The target is the molecular chaperone Skp from Bacteroidota.

Target sequence: MKKLFKIALVAGGLLFAGNIVSAQQKIAHINSAELIKAMPEVVNADKQLETFKASLDADGKTMYTEYQTKVQAFQGAEKTLSDALKDAKVKEIQDLQKRIEEFQQKAGEDFEKKRGELYDPILKKAEDAVKVVAKEKGYAYVFDTTQPGIVYFDGGINIMPDVKIKLGLK

Starting minibinder sequence: SFFEQIRIMARLVASYPNILRATLERFESEALDDEAAELLRRHRELFGDDPASLVFAYMLVLHPETRAAFREYLDERAR

Structure prediction before any mutation:
């Protein structure tokens, strides 16, 4: 969210003081978190992400159960194994440990990728609606009020209602 | 549940001396950056340094994705 509005809106206002085009347009602001939360696509994206996370958790549980089974089987048979077979079984268990660790890293990466795939179109739609409203109403800048470092913004117009209308929201 | 599964695995490892030794030897061969070392220290201060606790903490700090979740876990527990 923060990157969406930063890229589009923060650059350069004060840098052009010496080359003033008659910038008579008002500054606008919007709470991007509130906007996104109001978009119906978020409900479905949340649900799909929850389902995807649940499938990753289930795969992980299967691997942990396999690990527990192998360790318990090794304990039950250990006294009857030669030293060479004991060493081979410990190595097998260590290899499964590493596979579980690698699965966890991969699952984290896949979760973030899935989250991006689900939310990036929604963020784009919100950004596009803000751009359309800004052009229609003549705003030179629209600030995202969720940004850290905005200490004061009295003097701009909250365009949340206009953007909601553009998106077909109440 | 993710942490619970890793904690169960860590307790199991700690219960079998030859598996524990092999596991710790593998962990000790890994280079730890400053963040990983800090998180291990924080976990030790909160939960002690018995073998199961050590294995649990190592399994979570060795990979960046699980490390972030582990930091959040420790922050919540420090309250």
């Amino acid at each position: 969210m923060k990157k969406l509005f930063k890229i589009a809106l923060v650059a350069g206002g004060l840098l052009f003081a010496g080359n003033i085009v008659s910038a008579q347009q008002k500054i606008a602001h919007i709470n991007s978190a509130e906007l996104i939360k109001a978009m119906p696509e978020v409900v479905n994206a949340d649900k799909q992400l929850e389902t995807f996370k649940a499938s990753l958790d289930a795969d992980g549980k299967t691997m942990y159960t396999e690990y527990q089974t192998k360790v318990q089987a090794f304990q039950g048979a250990e006294k009857t194994l030669s030293d060479a077979l004991k060493d081979a079984k410990v190595k097998e268990i260590q290899d499964l440990q590493k596979r579980i660790e690698e699965f966890q890293q991969k699952a984290g990466e896949d979760f973030e990728k899935k989250r991006g795939e689900l939310y990036d179109p929604i963020l784009k739609k919100a950004e596009d609606a803000v751009k359309v409203v800004a052009k229609e109403k003549g705003y030179a800048y629209v600030f995202d009020t969720t940004q850290p470092g905005i200490v004061y913004f009295d003097g701009g117009i909250n365009i949340m209602p206009d953007v909601k209308i553009k998106l077909g929201l109440k | 549940s993710f942490f619970e599964q890793i904690r169960i695995m860590a307790r199991l490892v700690a219960s079998y001396p030859n598996i524990l030794r092999a596991t710790l030897e593998r962990f000790e061969s890994e280079a730890l950056d400053d963040e990983a070392a800090e998180l291990l220290r924080r976990h030790r201060e909160l939960f002690g340094d018995d073998p199961a606790s050590l294995v649990f903490a190592y399994m979570l700090v060795l990979h960046p994705e699980t490390r972030a979740a582990f930091r959040e876990y420790l922050d919540e527990r420090a309250r």

All structures and binding outcomes are computed predictions, not measurements.

## Trial 1: I19F

Following I19F, the complex shows impaired predicted binding relative to the starting design, which remains the baseline. In binder helix 2, I19 rests against target V71 and I93. The variant cannot be placed reliably, so its contacts are unknown, but a rigid aromatic ring may be too bulky for this hydrophobic patch.

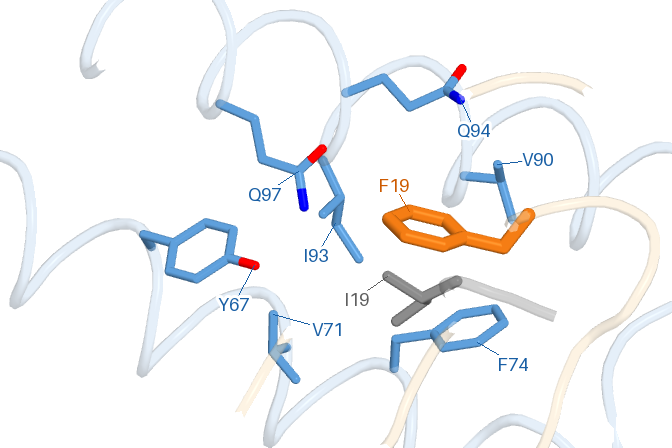
I19F, with the old side chain in gray, the new one in orange and target residues, including V71, F74, V90 and I93, in blue. Each close-up shows one of several predicted models, with close polar atoms joined by dashes; the description keeps to bonds found in a majority of the models.

## Trial 2: I8K/Y16E/T23S/M59L

I8K/Y16E/T23S/M59L weakens predicted binding, and the baseline stands. Beforehand, binder T23 hydrogen-bonds to target Q94 and Q97, whereas binder I8 and M59 only graze the surface and Y16 has no stable partner. The variant's binding mode is uncertain, and the loss cannot be assigned to any one swap.

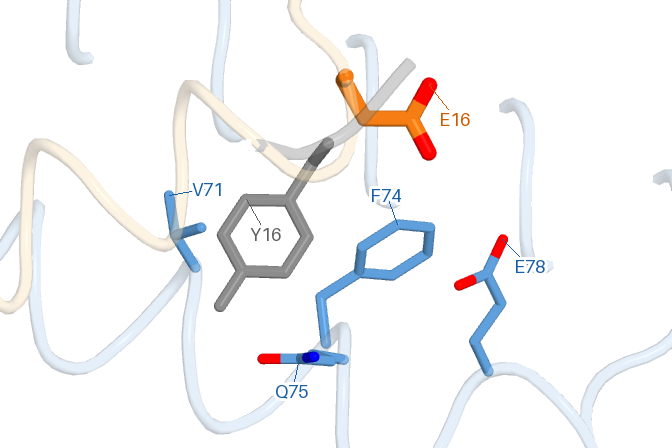
Y16E, overlaid on the baseline pose, with target V71, F74, Q75 and E78.

## Trial 3: R26H/M59H

Compared with the baseline, R26H/M59H produces looser modeled binding and is dropped. Binder R26, in helix 2, forms a salt bridge with target E101 and hydrogen bonds with Q94 and Q97, while binder M59 makes little contact. Histidine is shorter than arginine and mostly neutral, so a lost salt bridge is a plausible cause, although the swaps are not separated and no dependable pose emerges.

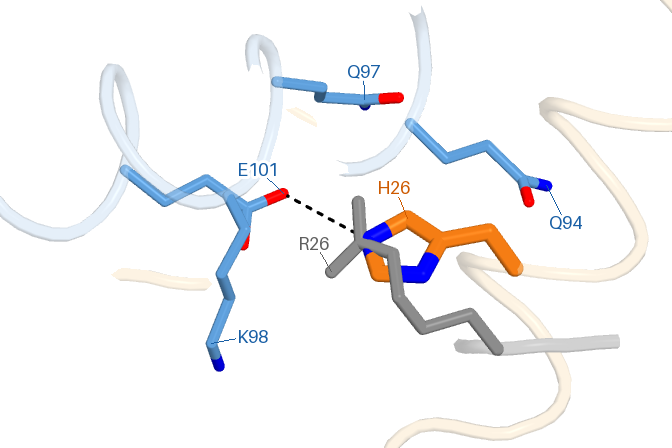
R26H with target Q94, Q97, K98 and E101.

## Trial 4: V13Q

With V13Q set against the baseline, the predicted advantage goes to the variant, which becomes the new baseline. In binder helix 1, V13 simply leans on target Y67, whereas Q13 hydrogen-bonds to both Y67 and Q97. The longer amide side chain probably satisfies polar groups that valine cannot. Binder T23 and R26 give up their own bonds to target Q97, while binder E65 gains a backbone hydrogen bond with target Q105 and binder T66 meets target Q104.

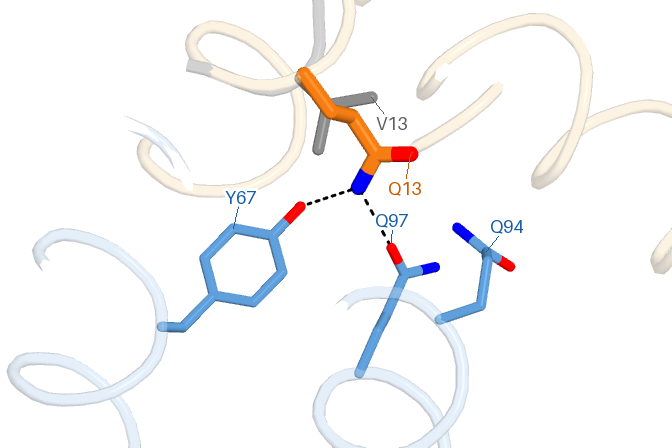
V13Q with target Y67, Q94 and Q97.

## Trial 5: I6F

After I6F, computed binding to the target improves, and the swap is kept. In the baseline, I6 of binder helix 1 only brushes target I100 and Q104. F6 lies against target Y64, E101 and Q104, suggesting that the ring fills space beyond the reach of isoleucine. Even polar residues such as glutamate and glutamine offer methylene groups for a ring to cover.

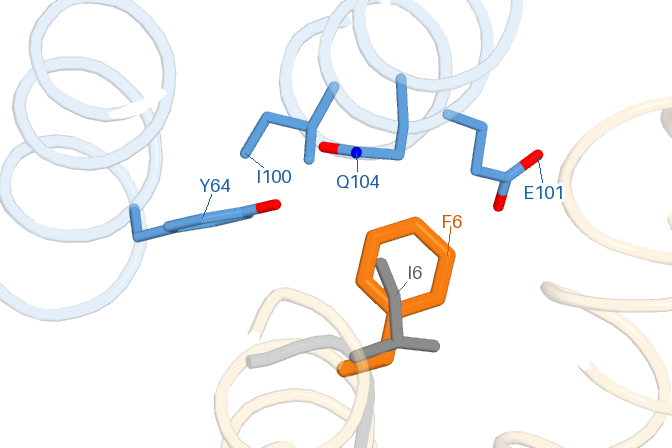
I6F with target Y64, I100, E101 and Q104.

## Trial 6: Y16S/H63F

The Y16S/H63F variant, modeled with the target, appears to bind far more weakly and is discarded. Both positions lie in binder loops. By this stage Y16 contacts target V71 and hydrogen-bonds to Q75, while binder H63 sits against target E101 and Q105, hydrogen-bonding to the former. The new arrangement is unresolved, but serine offers much less surface and a phenyl ring cannot replace the histidine's hydrogen bond, so either swap could contribute.

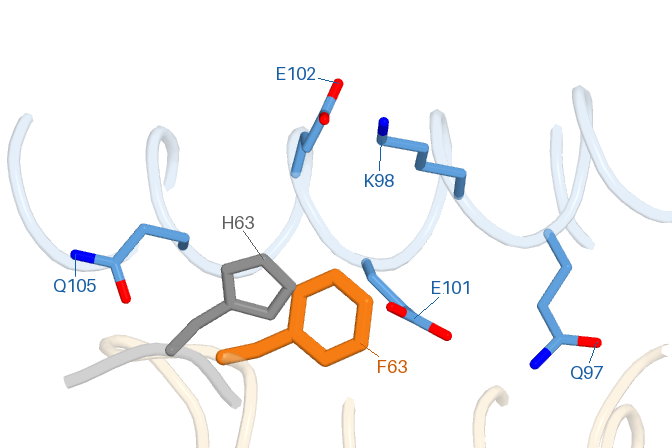
H63F, overlaid on the baseline pose, with target K98, E101, E102 and Q105.

## Trial 7: F6E/R26I

Following F6E/R26I, predicted binding is severely impaired, and neither swap is retained. Binder F6 covers target Y64, E101 and Q104, and binder R26 pairs with the charge of that same glutamate. No reliable complex is obtained for the variant. Together, the swaps would put a negative charge near target E101 while removing its positive partner, which may compound the loss of the ring.

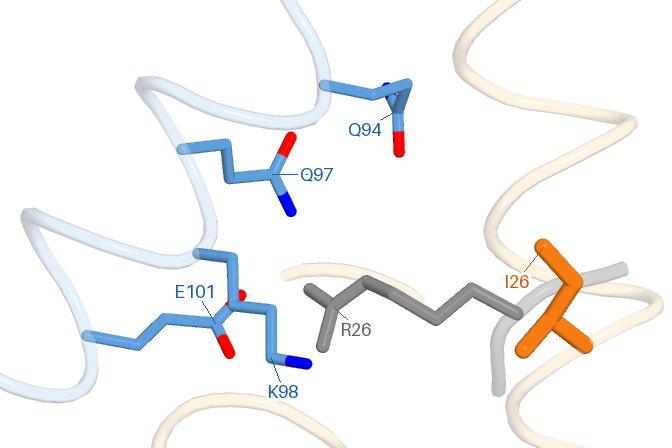
R26I, overlaid on the baseline pose, with target Q94, Q97, K98 and E101.

## Trial 8: M9D/Q13Y

M9D/Q13Y greatly weakens modeled binding, leaving the baseline in place. In binder helix 1, M9 nestles among target Y64, Y67, Q97 and I100, and binder Q13 hydrogen-bonds to target Y67 and Q97. Burying aspartate in largely nonpolar surroundings is usually costly, and tyrosine may not reproduce the geometry of the glutamine's bonds. Both explanations are inferences, since the variant's placement is uncertain.

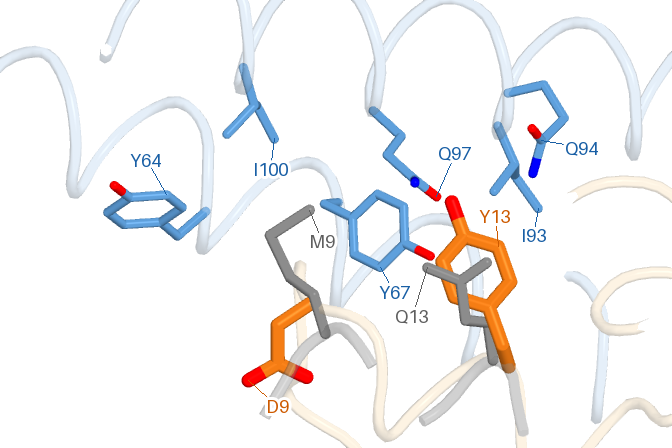
M9D/Q13Y, overlaid on the baseline pose, with target Y64, Y67, Q97 and I100.

## Trial 9: N18R/E65K

Relative to the baseline, N18R/E65K produces tighter predicted binding, and both swaps carry forward. In binder helix 2, N18 has only glancing contacts. R18 forms salt bridges with target D83 and D87 and lies along K86 and V90, despite the lysine's like charge. In binder helix 5, K65 keeps the contacts of E65 with target Q105, G108 and E109, including the backbone hydrogen bond to Q105. The salt bridges are the visible gain, but lysine may also suit the acidic surface around target E109, so the credit cannot be divided.

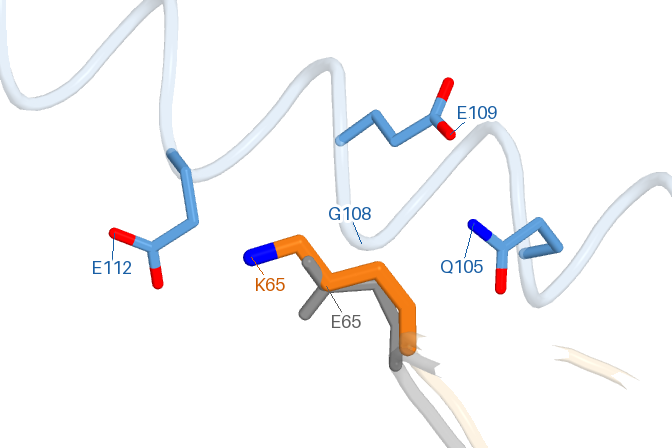
E65K with target Q105, G108, E109 and E112.

## Trial 10: F6Y/I8E/Y16H/I19L

Between F6Y/I8E/Y16H/I19L and the baseline, the computed advantage lies with the variant, and all four swaps are adopted. Binder Y6 stays on target E101 and Q104 but leaves Y64. That target tyrosine now meets binder E8, whose predecessor only skimmed target Q68. Binder H16 exchanges the old contacts with target V71 and Q75 for packing against F74 and E78 and a hydrogen bond to E78.

Binder L19 touches target V71, V90 and I93, where isoleucine touched F74 and I93. Elsewhere, binder H63 loses its hydrogen bond to target E101. A better overall fit may outweigh this loss, but no single swap is shown to be responsible.

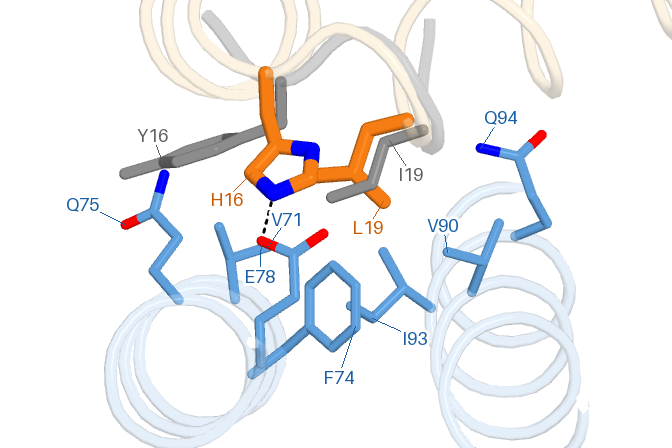
I19L and Y16H with target V71, F74, Q75, E78, V90 and I93.

## Trial 11: Q5Y/M9Q/R18S/H63R

After Q5Y/M9Q/R18S/H63R, expected binding is sharply reduced, and the baseline is unchanged. The swaps span the interface: binder Q5 contacts target Y64, binder M9 occupies the patch around target Y67 and I100, binder R18 bridges target D83 and D87, and binder H63 meets target E101 and Q105. A more polar residue at position 9 and the lost charge at 18 are plausible causes, though there is no trustworthy pose to support either.

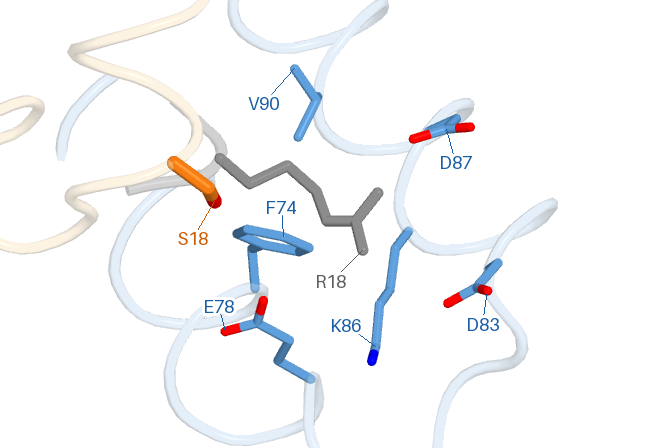
R18S, overlaid on the baseline pose, with target D83, K86, D87 and V90.

## Trial 12: A22N

The A22N variant, modeled in complex, seems to bind about as well as the baseline and is not adopted. In binder helix 2, A22 abuts target Q94. Asparagine makes side-chain and backbone hydrogen bonds with that residue and reaches target V90. Binder R26 also gains contact with target Q94, and binder H63 recovers its bond to target E101. These additions bring no clear benefit, perhaps because the new hydrogen bonds merely replace bonds to water.

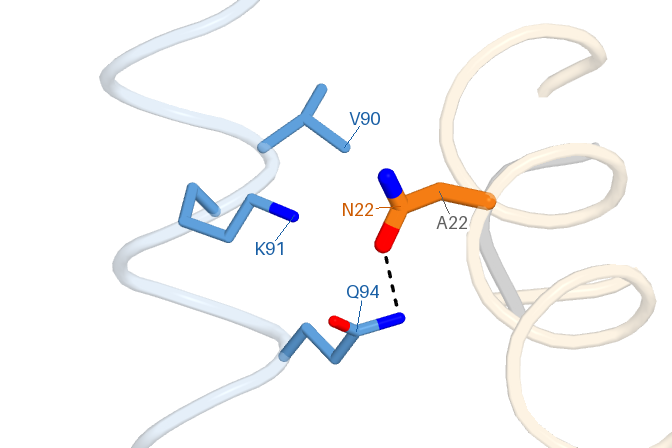
A22N with target V90, K91 and Q94.

## Trial 13: Y6D

Following Y6D, the complex shows greatly impaired predicted binding, so tyrosine stays. Its packing against target E101 and Q104 gives way to a hydrogen bond with Q104. Binder M9 and M59 lose contact with target Q97, and M59 also leaves target E101. New contacts from binder F2 to target F103 and A107, and from binder S15 to target Q75, do not compensate. Loss of the ring probably matters, possibly aggravated by repulsion from target E101.

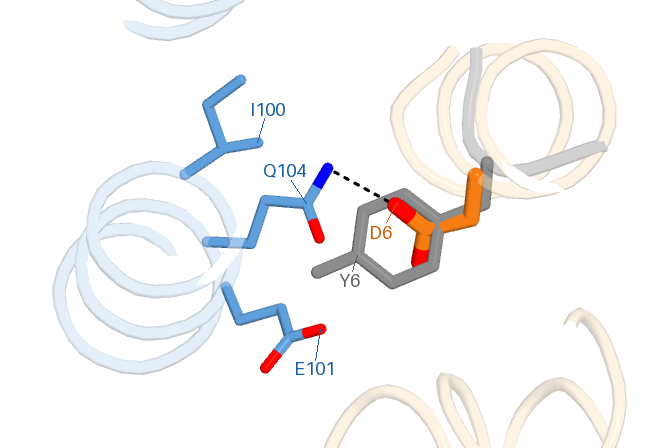
Y6D with target I100, E101 and Q104.

## Trial 14: Q13P

Q13P weakens computed binding by a wide margin and is set aside. Proline scarcely reaches target Y67 and Q97, and the hydrogen bonds to both disappear. Binder L12 gains contact with target Q68, but binder F2, Q5 and Y6 lose target Q104, Y64 and E101, respectively. Because proline lacks a backbone amide hydrogen, distortion of binder helix 1 may explain these more distant losses.

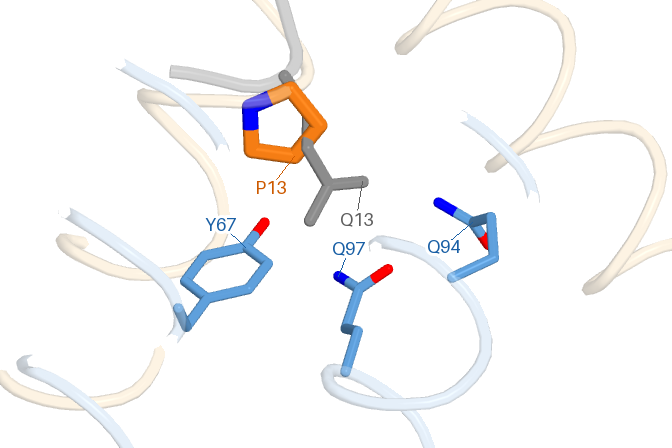
Q13P with target Y67, Q94 and Q97.

## Trial 15: H16N

H16N produces roughly equivalent predicted binding to the baseline, which keeps histidine. In the binder loop, N16 preserves the hydrogen bond to target E78 but not the packing against F74 and E78. Meanwhile, binder L12 meets target Q68, and binder S15 and T23 gain hydrogen bonds to target Q75 and Q97, respectively. The ring may be dispensable while the E78 bond persists, or these gains may offset its loss.

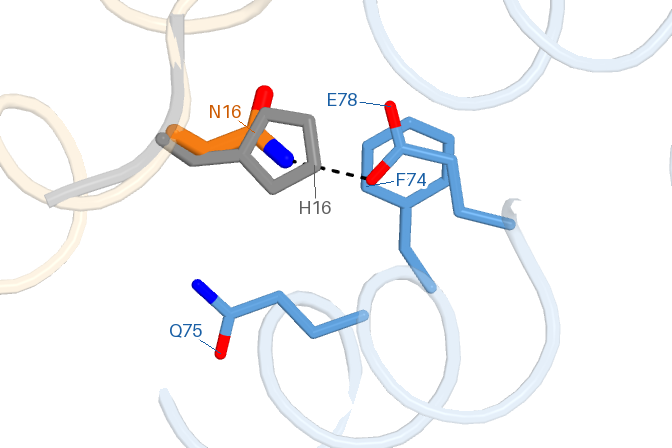
H16N with target F74, Q75 and E78.

## Trial 16: Y6I

For Y6I versus the baseline, the modeled advantage goes to the baseline by a large margin, and the swap is rejected. Tyrosine covers target E101 and Q104, whereas isoleucine finds no lasting contact. Added packing of binder L12 on target Q68 and binder Q13 on target Y67 does not make up the difference. As in trial 5, hydrophobicity alone seems insufficient without the reach and flat face of a ring.

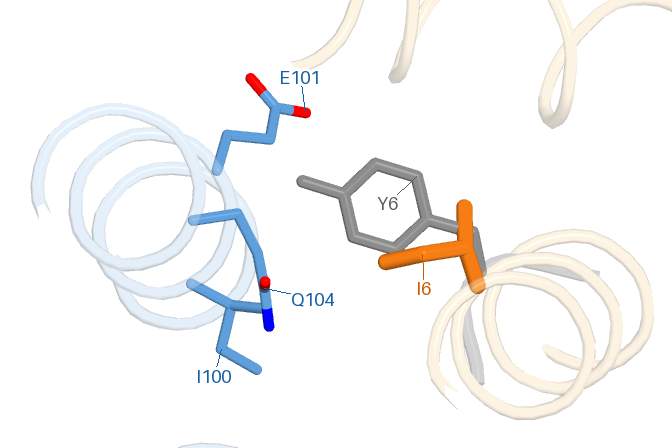
Y6I with target I100, E101 and Q104.

## Trial 17: Y6G/R18A

After Y6G/R18A, predicted binding is much reduced, and the baseline holds. The swaps remove both the ring lying on target E101 and Q104 and the charge that pairs with target D83 and D87. Glycine may also destabilize binder helix 1. The variant has no well-defined position on the target, and these effects cannot be separated.

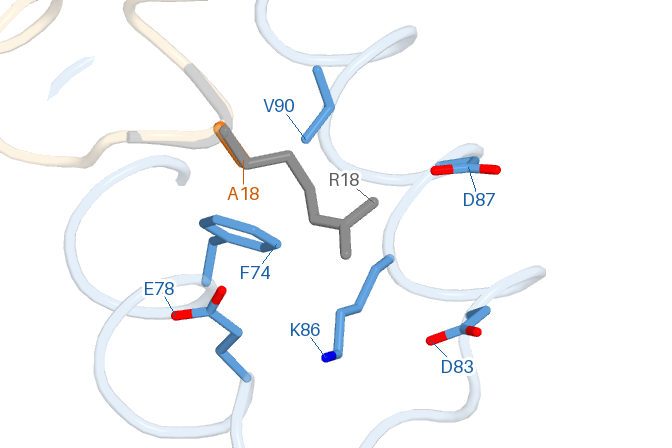
R18A with target D83, K86, D87 and V90.

## Final design and target preferences

The best design is that of trial 10, which is predicted to bind far better than the start and differs from it by I6Y/I8E/V13Q/Y16H/N18R/I19L/E65K.

Final sequence: SFFEQYREMARLQASHPRLLRATLERFESEALDDEAAELLRRHRELFGDDPASLVFAYMLVLHPKTRAAFREYLDERAR

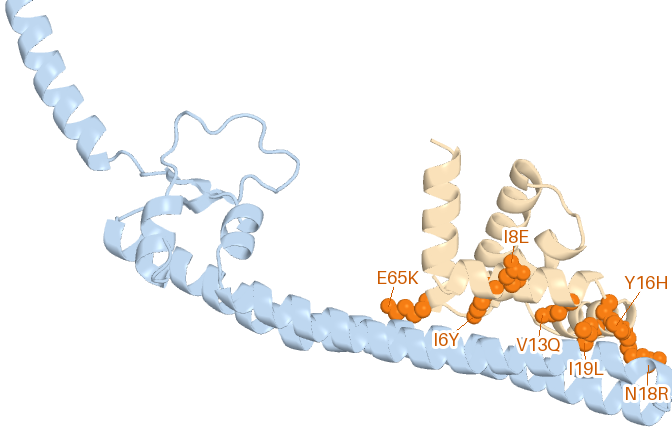
The final complex, with the target in pale blue, the binder in pale orange and side chains that differ from the start as orange spheres.

The predictions most clearly favor two features of binder helix 1, each supported by single swaps: an aromatic ring at position 6 against target E101 and Q104, and glutamine at 13 to hydrogen-bond with target Y67 and Q97. Binder M9, L12 and an aliphatic residue at 19 cover the hydrophobic stretch formed by target Y64, Y67, V71, V90, I93 and I100.

With less certainty, because the evidence comes from combined swaps, they favor keeping binder M9, along with binder R18 facing target D83 and D87, binder R26 and H63 beside target E101, and binder K65 near target E109. At binder position 16, histidine or asparagine can bond to target E78, and position 22 accepts alanine or asparagine.

In the binder, the predictions disfavor aspartate or isoleucine at 6, proline at 13 and, at least in the starting design, phenylalanine at 19. They also argue against combinations that make position 9 polar or remove the arginine at 18 or 26.